Side-chain swaps in a minibinder against microsporidian thioredoxin reductase

The target is thioredoxin reductase from Microsporidia, possibly a single domain of it: MRNVVILGQGPGAYMCGIYAHTANLSPIIIKACKKSMTDFSGSEKVVGVKGIQSPEELVGLVERQSKNMGIEVREEEILNISKKQNHFEIETNTGTHETRSLVIDSKDLEKKYRPLLGGRGVFYVSDKAPYREAIILASAGCKVSFDVKEFIDAINQ

The starting minibinder, which is the first baseline: NRYEKYKKAIDELLKLAIEAFELYIKGDEESKKKMKEVMKKIIKLQNFLFKELGIFEVMKEEDVD

The two are predicted to dock like this:
């Protein structure tokens, strides 16, 4: 049973993972690796960041930082996500993950699963990000990590 | 406390990132000037947060165009 599983491969997912890791939540990031599902915003630009010409370069930087910190990053295809009584079950092409909370930073997964998972213990980076801009998404991911920490602390009481 | 300090810094970072992007898409000369000042604030907050968390520095203030 995990504290949090983060689904996505955009800057919001990685920043959420970094902050959750520093909060001792032992996060895992699952890159949902279909090509259409890997592109967090193909059309968005990174505003004013020297040395980074694209969202892909920023994502590469934060992914490398996540791995350097020892965060588990897995490339797996999501087959199904289900809500159980007190947790979530994520079925992938390599097995099953069980988690108390779930973070989603993927347009396709959000569209499919938001109607199905209810509102408790699942968090969407898009709820904090009014624009699909890389810095905004990264900042939104940081905010989501604090919501996750508060949720996990509450259920541990 | 450090938790509340980080939470407030992240809230401000997101607010500034939204403001900078809205100025970017507006695009007139006055907006471009204001955007550069907002980006300097963003960089200060990012550098503060990354230093506290041991994350590599992403950008310097002098790098703002």
């Amino acid at each position: 049973m995990r504290n949090v599983v983060i689904l996505g491969q955009g800057p919001g997912a990685y920043m959420c993972g970094i902050y959750a890791h520093t909060a001792n939540l032992s996060p895992i990031i699952i890159k949902a690796c279909k090509k259409s599902m890997t592109d967090f915003s193909g059309s968005e630009k990174v505003v004013g960041v020297k040395g980074i010409q694209s969202p892909e370069e920023l994502v590469g930087l934060v992914e490398r930082q996540s791995k350097n910190m020892g965060i588990e990053v897995r490339e797996e295809e999501i087959l199904n996500i289900s809500k159980k009584q007190n947790h979530f079950e994520i079925e992938t092409n390599t097995g099953t993950h069980e988690t108390r909370s779930l973070v989603i930073d993927s347009k396709d997964l959000e569209k499919k699963y938001r109607p199905l998972l209810g509102g408790r213990g699942v968090f969407y980076v898009s709820d904090k990000a009014p624009y699909r801009e890389a810095i905004i998404l990264a900042s939104a991911g940081c905010k989501v990590s604090f919501d996750v920490k508060e949720f996990i602390d509450a259920i541990n009481q | 406390n450090r938790y509340e300090k980080y939470k407030k810094a992240i809230d401000e970072l997101l607010k500034l990132a939204i403001e900078a992007f809205e100025l970017y898409i507006k695009g007139d000369e006055e907006s471009k000037k204001k955007m550069k000042e907002v980006m300097k604030k963003i960089i200060k907050l990012q550098n503060f947060l990354f230093k506290e968390l041991g994350i590599f520095e992403v950008m310097k203030e002098e790098d703002v165009d």

Every structure and binding outcome described here is a computational prediction, and none has been measured.

What does I18Y do in the binder's first helix? It makes a poorer predicted binder. Binder I18 rests against target P130 and I136, and tyrosine keeps both contacts while adding a hydrogen bond to the backbone of target K128. However, binder L14 loses touch with target I136 and K143, so the larger ring may gain its bond at a neighbour's expense.

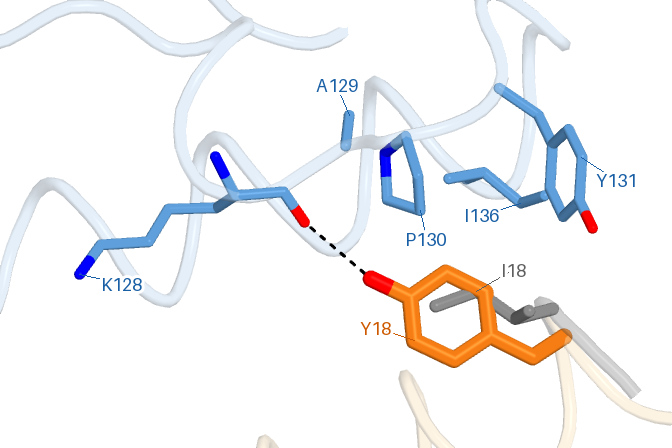
I18Y near target K128, P130 and I136, with the old side chain gray, the new one orange and target residues blue. Each close-up shows one of several predicted models, with close polar atoms joined by dashes; the discussion ignores those that don't recur across predictions.

How does I18L/F21W fare? This mutant is a poorer predicted binder than the baseline. Binder I18 and F21 together cover target P130, Y131, E133 and I136. After the swaps, the binder cannot be placed reliably on the target, so there are no new contacts to compare and neither swap can be singled out.

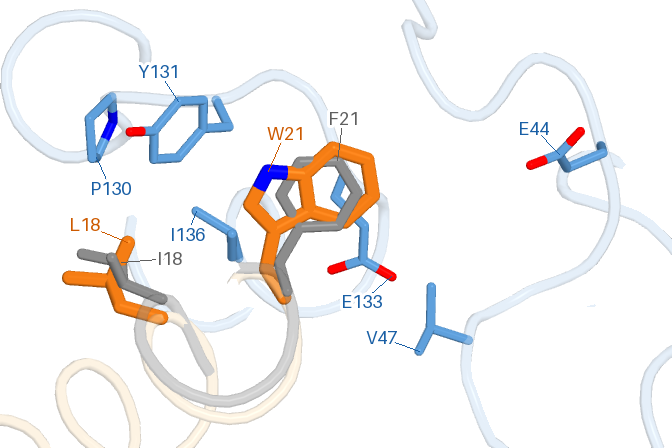
I18L and F21W beside target P130, Y131, E133 and I136.

What comes of F21L/G54E? The result is a poorer predicted binder. Leucine removes the ring that lies against target Y131, E133 and I136, while glutamate replaces a loop glycine that grazes target Q65. Again the binder's placement is uncertain. Either the lost ring or reduced loop flexibility could matter, but no contacts are available to decide.

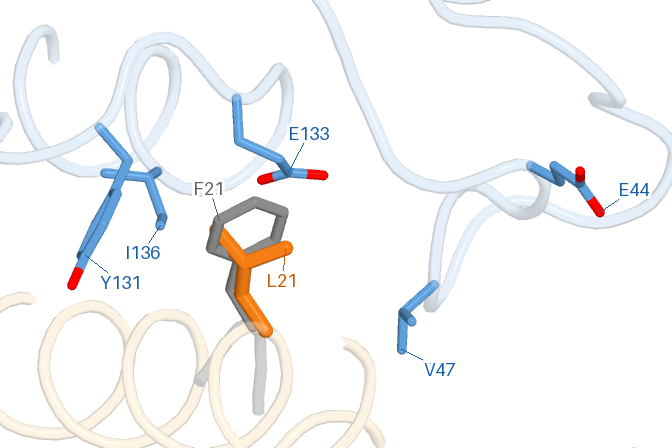
F21L with target Y131, E133 and I136.

What happens with I10N in the first helix? The mutant is a better predicted binder and becomes the baseline. Isoleucine sits among target Y19, C142, K143 and F146, whereas asparagine lies against S139 and C142 and hydrogen-bonds to the S139 backbone. Binder Y3 and M39 also pick up target K149 and V46, respectively, though binder L14 leaves target K143. The small amide probably suits this spot because it can reach a backbone polar group that a hydrocarbon cannot satisfy.

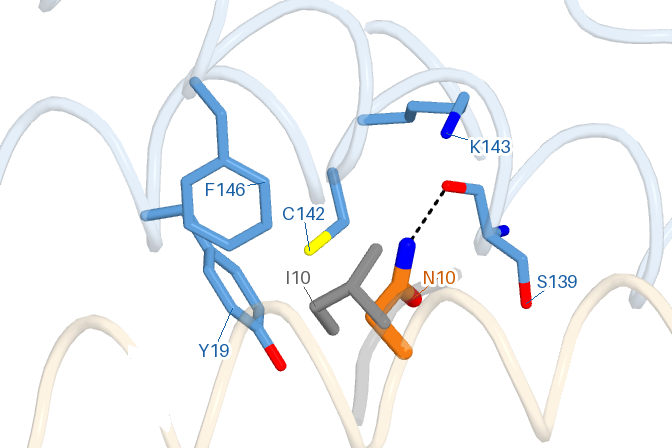
I10N among target Y19, S139, C142, K143 and F146.

How does the design respond to two lysines, Y3K/L53K? It becomes a poorer predicted binder. Binder Y3 leans on target F146 and K149, but K3 finds no lasting partner. In the second helix, binder L53 covers target I18, Y19 and T22; K53 keeps only Y19 of these, although its backbone bonds to target Q65. Both sites appear to prefer a broader nonpolar surface than lysine offers.

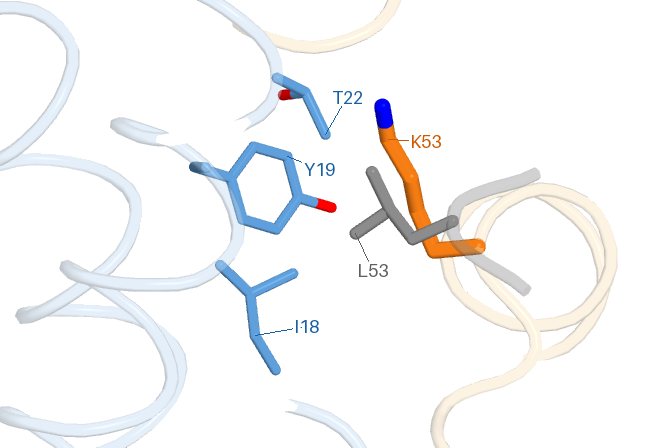
L53K facing target I18, Y19 and T22.

What is the effect of L13A/E22P/L49K? Together these swaps give a poorer predicted binder. Proline still touches target Y131 but loses the hydrogen bond made by binder E22, and the binder shifts on the target. Binder positions 13 and 49 have little contact before or after. Proline also tends to disrupt helices, which makes it a plausible cause, though it is not tested alone.

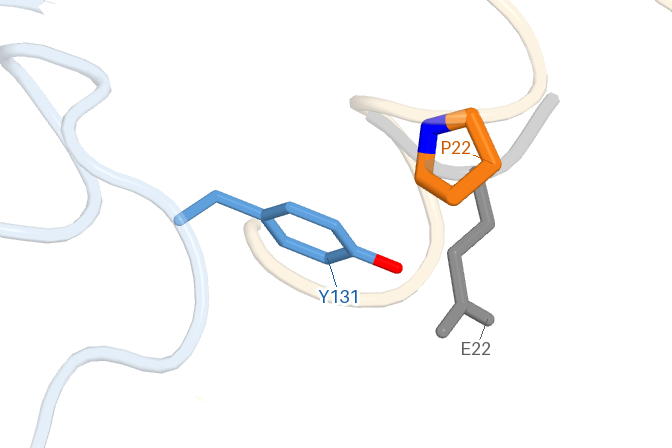
E22P next to target Y131.

Where does L14E/D63Q lead? It leads to a poorer predicted binder. Binder L14 lies against target I136 and S139; glutamate gives up I136 and forms a salt bridge with target K143. Meanwhile the bridges from binder D11 to target K143 and from binder K7 to target E150 disappear, and Q63 in the binder's tail loses target K50. The new charge pair may simply displace an existing one while sacrificing nonpolar contact.

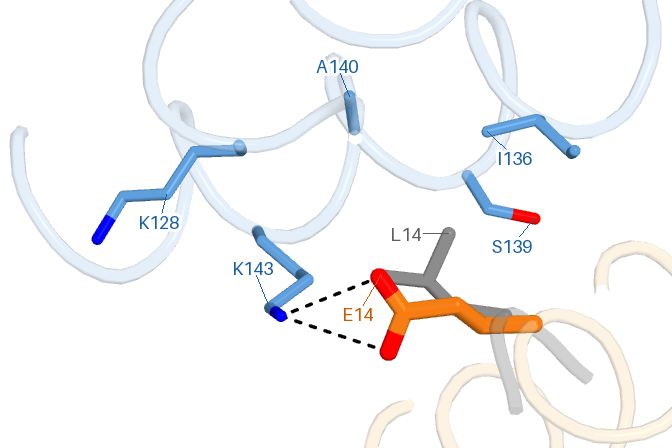
L14E near target I136, S139 and K143.

Does Y6L/L13Q change the picture? The mutant is about as good a predicted binder as the baseline, which stays in place. Binder position 6 only brushes target F146 with either side chain. Binder Q13 turns a faint contact with target S139 into a hydrogen bond, but binder N10 no longer nestles against that serine, so gain and loss may cancel.

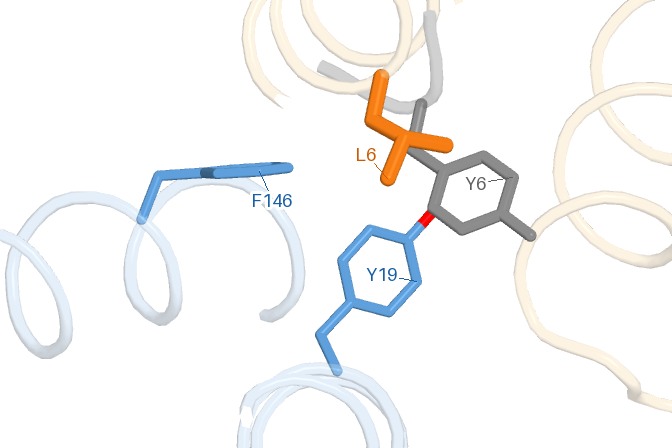
Y6L alongside target Y19 and F146.

What about Y6Q/N10F? This pair yields a poorer predicted binder. Binder position 6 remains marginal. Phenylalanine at 10 meets target Y19, C142 and F146, much as the original isoleucine does, and gives up the bond to the S139 backbone. That fits the idea that a polar anchor is worth more here than bulk, although Y6Q may contribute.

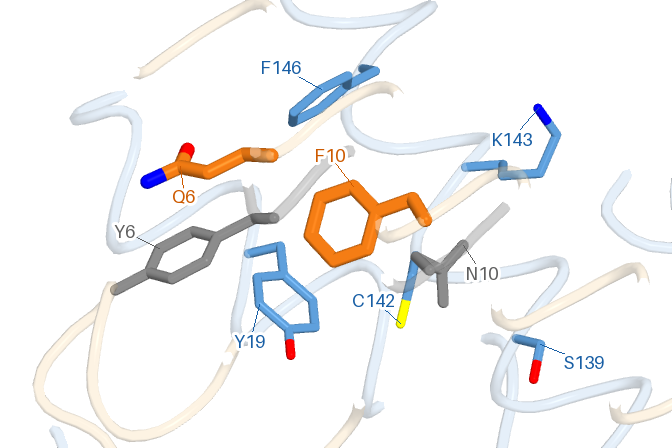
Y6Q and N10F with target Y19, S139, C142 and F146.

How does Y3W/F56L compare with the baseline? It is a better predicted binder, and both swaps are carried forward. Binder Y3 touches target F146 and K149, whereas tryptophan keeps F146 and extends across Y19, T22 and A23. In the binder's tail, F56 has no stable partner and L56 only grazes target L61. The broad indole, spanning two target helices, seems the likelier source of the gain, but the swaps are not separated.

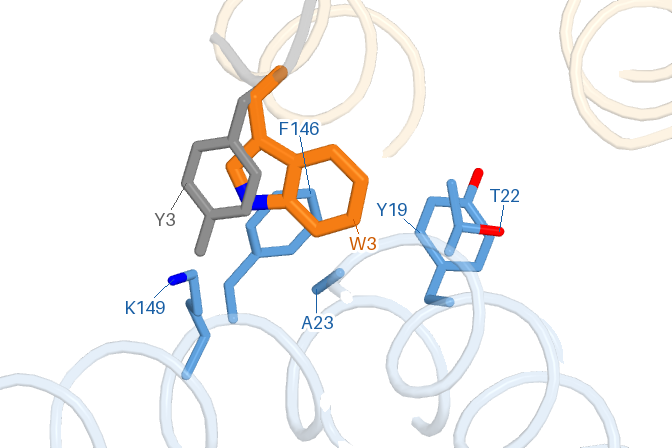
Y3W among target Y19, T22, A23, F146 and K149.

What follows from L14E/E22A/D65E? The mutant is a far poorer predicted binder. Binder E14 again pairs with target K143 as binder D11 loses that bridge, and the leucine's contacts with target I136 and S139 both go. Alanine at 22 abandons target Y131, hydrogen bond included, while position 65 has little contact either way. The binder shifts, perhaps because two supports along its first helix are removed at once.

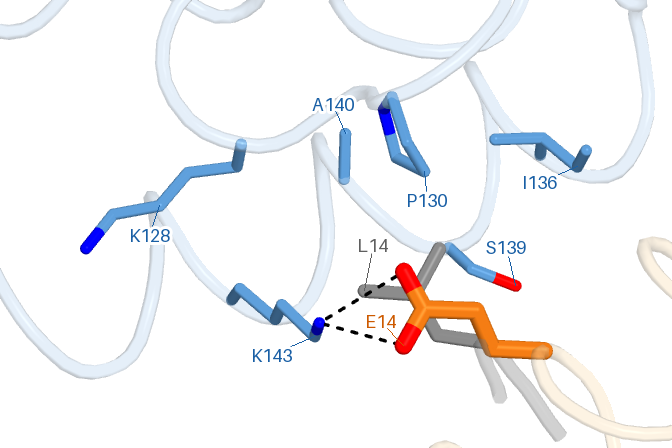
L14E beside target I136, S139, A140 and K143.

What does M35Q/F50I do in the second helix? A poorer predicted binder results. Binder F50 rests on target M15 and L58, which the shorter isoleucine does not hold, and Q35 loses a slight touch on target V47. The binder also moves, breaking the bond from its N10 to the target S139 backbone. The ring's reach may help seat the whole binder.

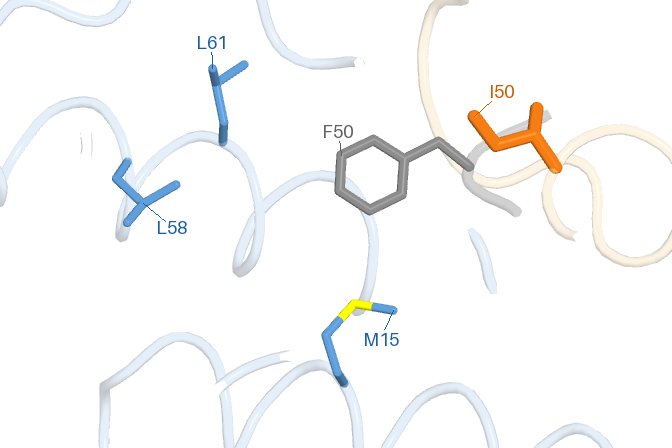
F50I facing target M15, L58 and L61.

And M39I/Q46L, in the same helix? This mutant is a better predicted binder and takes over as the baseline. Local contacts do little to explain it: binder M39 touches target V49, I39 has no consistent partner in this model, and L46 only skims target V49 and I135, the latter already within reach of Q46. Elsewhere, binder N10 gains further hydrogen bonding to target S139, and binder L13 settles against that serine. The benefit may therefore be indirect, through the seating of the first helix.

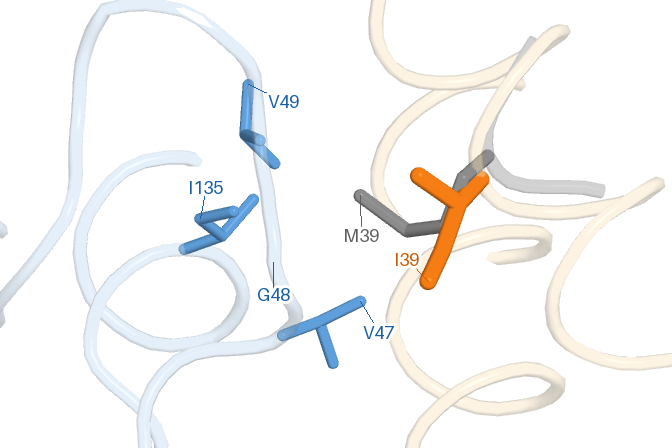
M39I near target V47, G48, V49 and I135.

How does F21Y/L53M/M59E turn out? It gives a better predicted binder, and all three swaps join the baseline. Binder Y21 keeps the ring's contacts with target Y131, E133 and I136, though not E44. Binder M53, like the leucine it replaces, touches target I18 and Y19 and bonds through its backbone to Q65. Binder E59 gives up methionine's contacts with target I52 and L61 and lies loosely near K50, while binder I55 gains target L61 and V62. A closer fit of I55 could explain the gain, but no single swap can be credited.

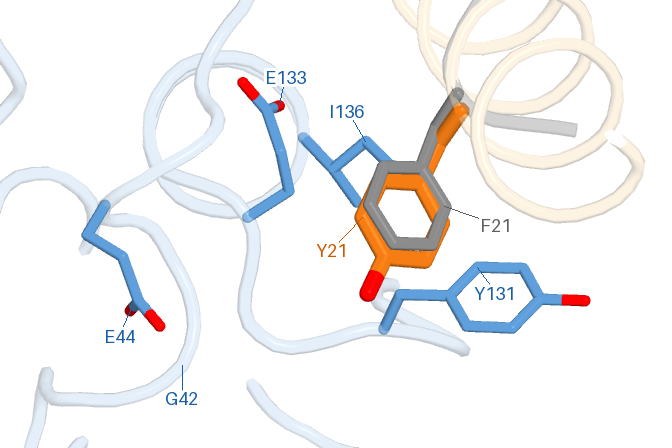
F21Y with target E44, Y131, E133 and I136.

What is the outcome of K7R/L13F/A17K? It is a far poorer predicted binder. Binder positions 7 and 13 keep their partners, and K17 adds a salt bridge to target E133 while still touching I135 and I136. Yet the backbones of binder N10 and L14 lose their hydrogen bonds to target S139. The larger side chains at 13 and 17 may prop the helix away from the target, costing more than the salt bridge returns.

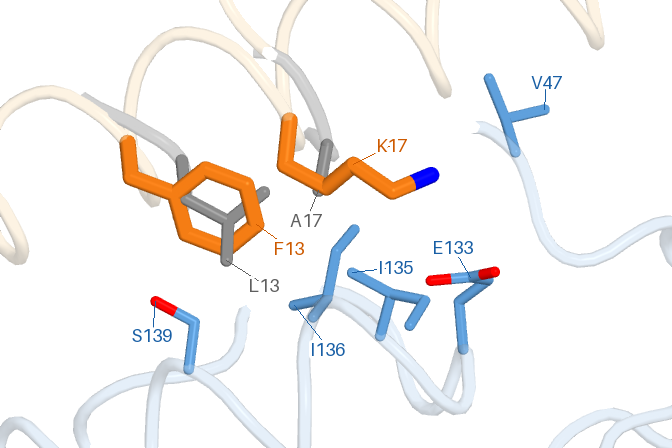
L13F and A17K beside target E133, I135, I136 and S139.

What does Y6K/K60D bring? The mutant is a poorer predicted binder than the baseline. Binder Y6 lightly touches target Y19, lysine there brushes Y19 and F146, and position 60 has no regular partner in either form. Binder W3 loses target T22, which binder M53 picks up, and binder F50 loses target I52. These small changes leave the cause unclear.

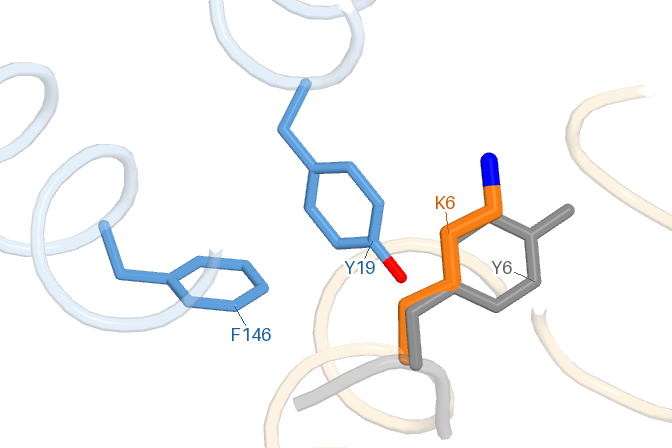
Y6K next to target Y19 and F146.

What if the pairing is Y6K/K34R? This too is a poorer predicted binder. Binder position 34 makes no lasting target contact before or after, while K6 now grazes target Y19, T22 and F146, and binder W3 again loses T22. Since both Y6K mutants share that loss, lysine may intrude on the tryptophan's site, although Y6K is never tried alone.

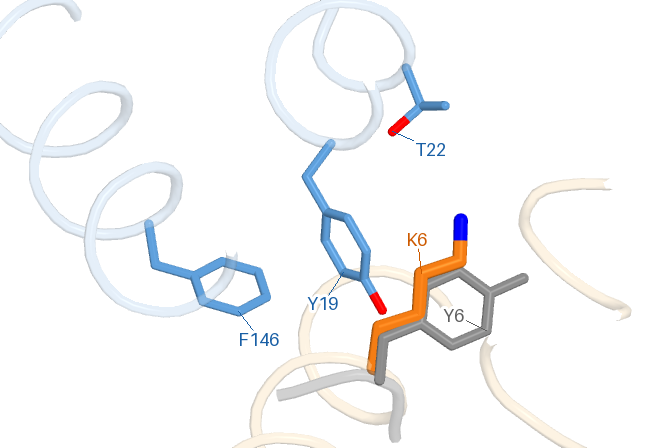
Y6K near target Y19, T22 and F146.

The best design overall carries Y3W/I10N/F21Y/M39I/Q46L/L53M/F56L/M59E. It is a far better predicted binder than the start, and its interface is modelled with confidence.

Its sequence is: NRWEKYKKANDELLKLAIEAYELYIKGDEESKKKMKEVIKKIIKLLNFLFKEMGILEVEKEEDVD

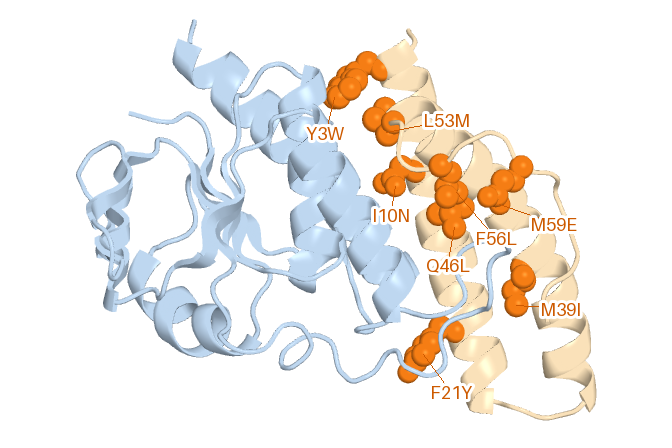
The whole final complex, with the target pale blue, the binder pale orange and side chains that differ from the start as orange spheres.

For this target, the predictions favor a first helix that lies close to the surface and is anchored along its length. A broad aromatic at binder position 3 spans target Y19, T22, A23 and F146, and asparagine at 10 hydrogen-bonds to target S139, the only gain traced to a single swap. Binder L13, L14, A17 and I18 supply modestly sized nonpolar groups around target I135 and I136. Binder D11 pairs with target K143, while phenylalanine or tyrosine at 21 and glutamate at 22 hold target Y131. Further along, the models favor hydrophobic side chains at binder 50, 53 and 55, covering target M15, I18, Y19, L58, L61 and V62.

The predictions argue against tyrosine at binder 18 and, less directly because the swaps come in groups, against glutamate at 14, lysine at 3, 6 or 53, added bulk at 13 and 17, and loss of E22 or the rings at 21 and 50. A new hydrogen bond or salt bridge is not expected to help when it displaces the contacts that already seat the helix.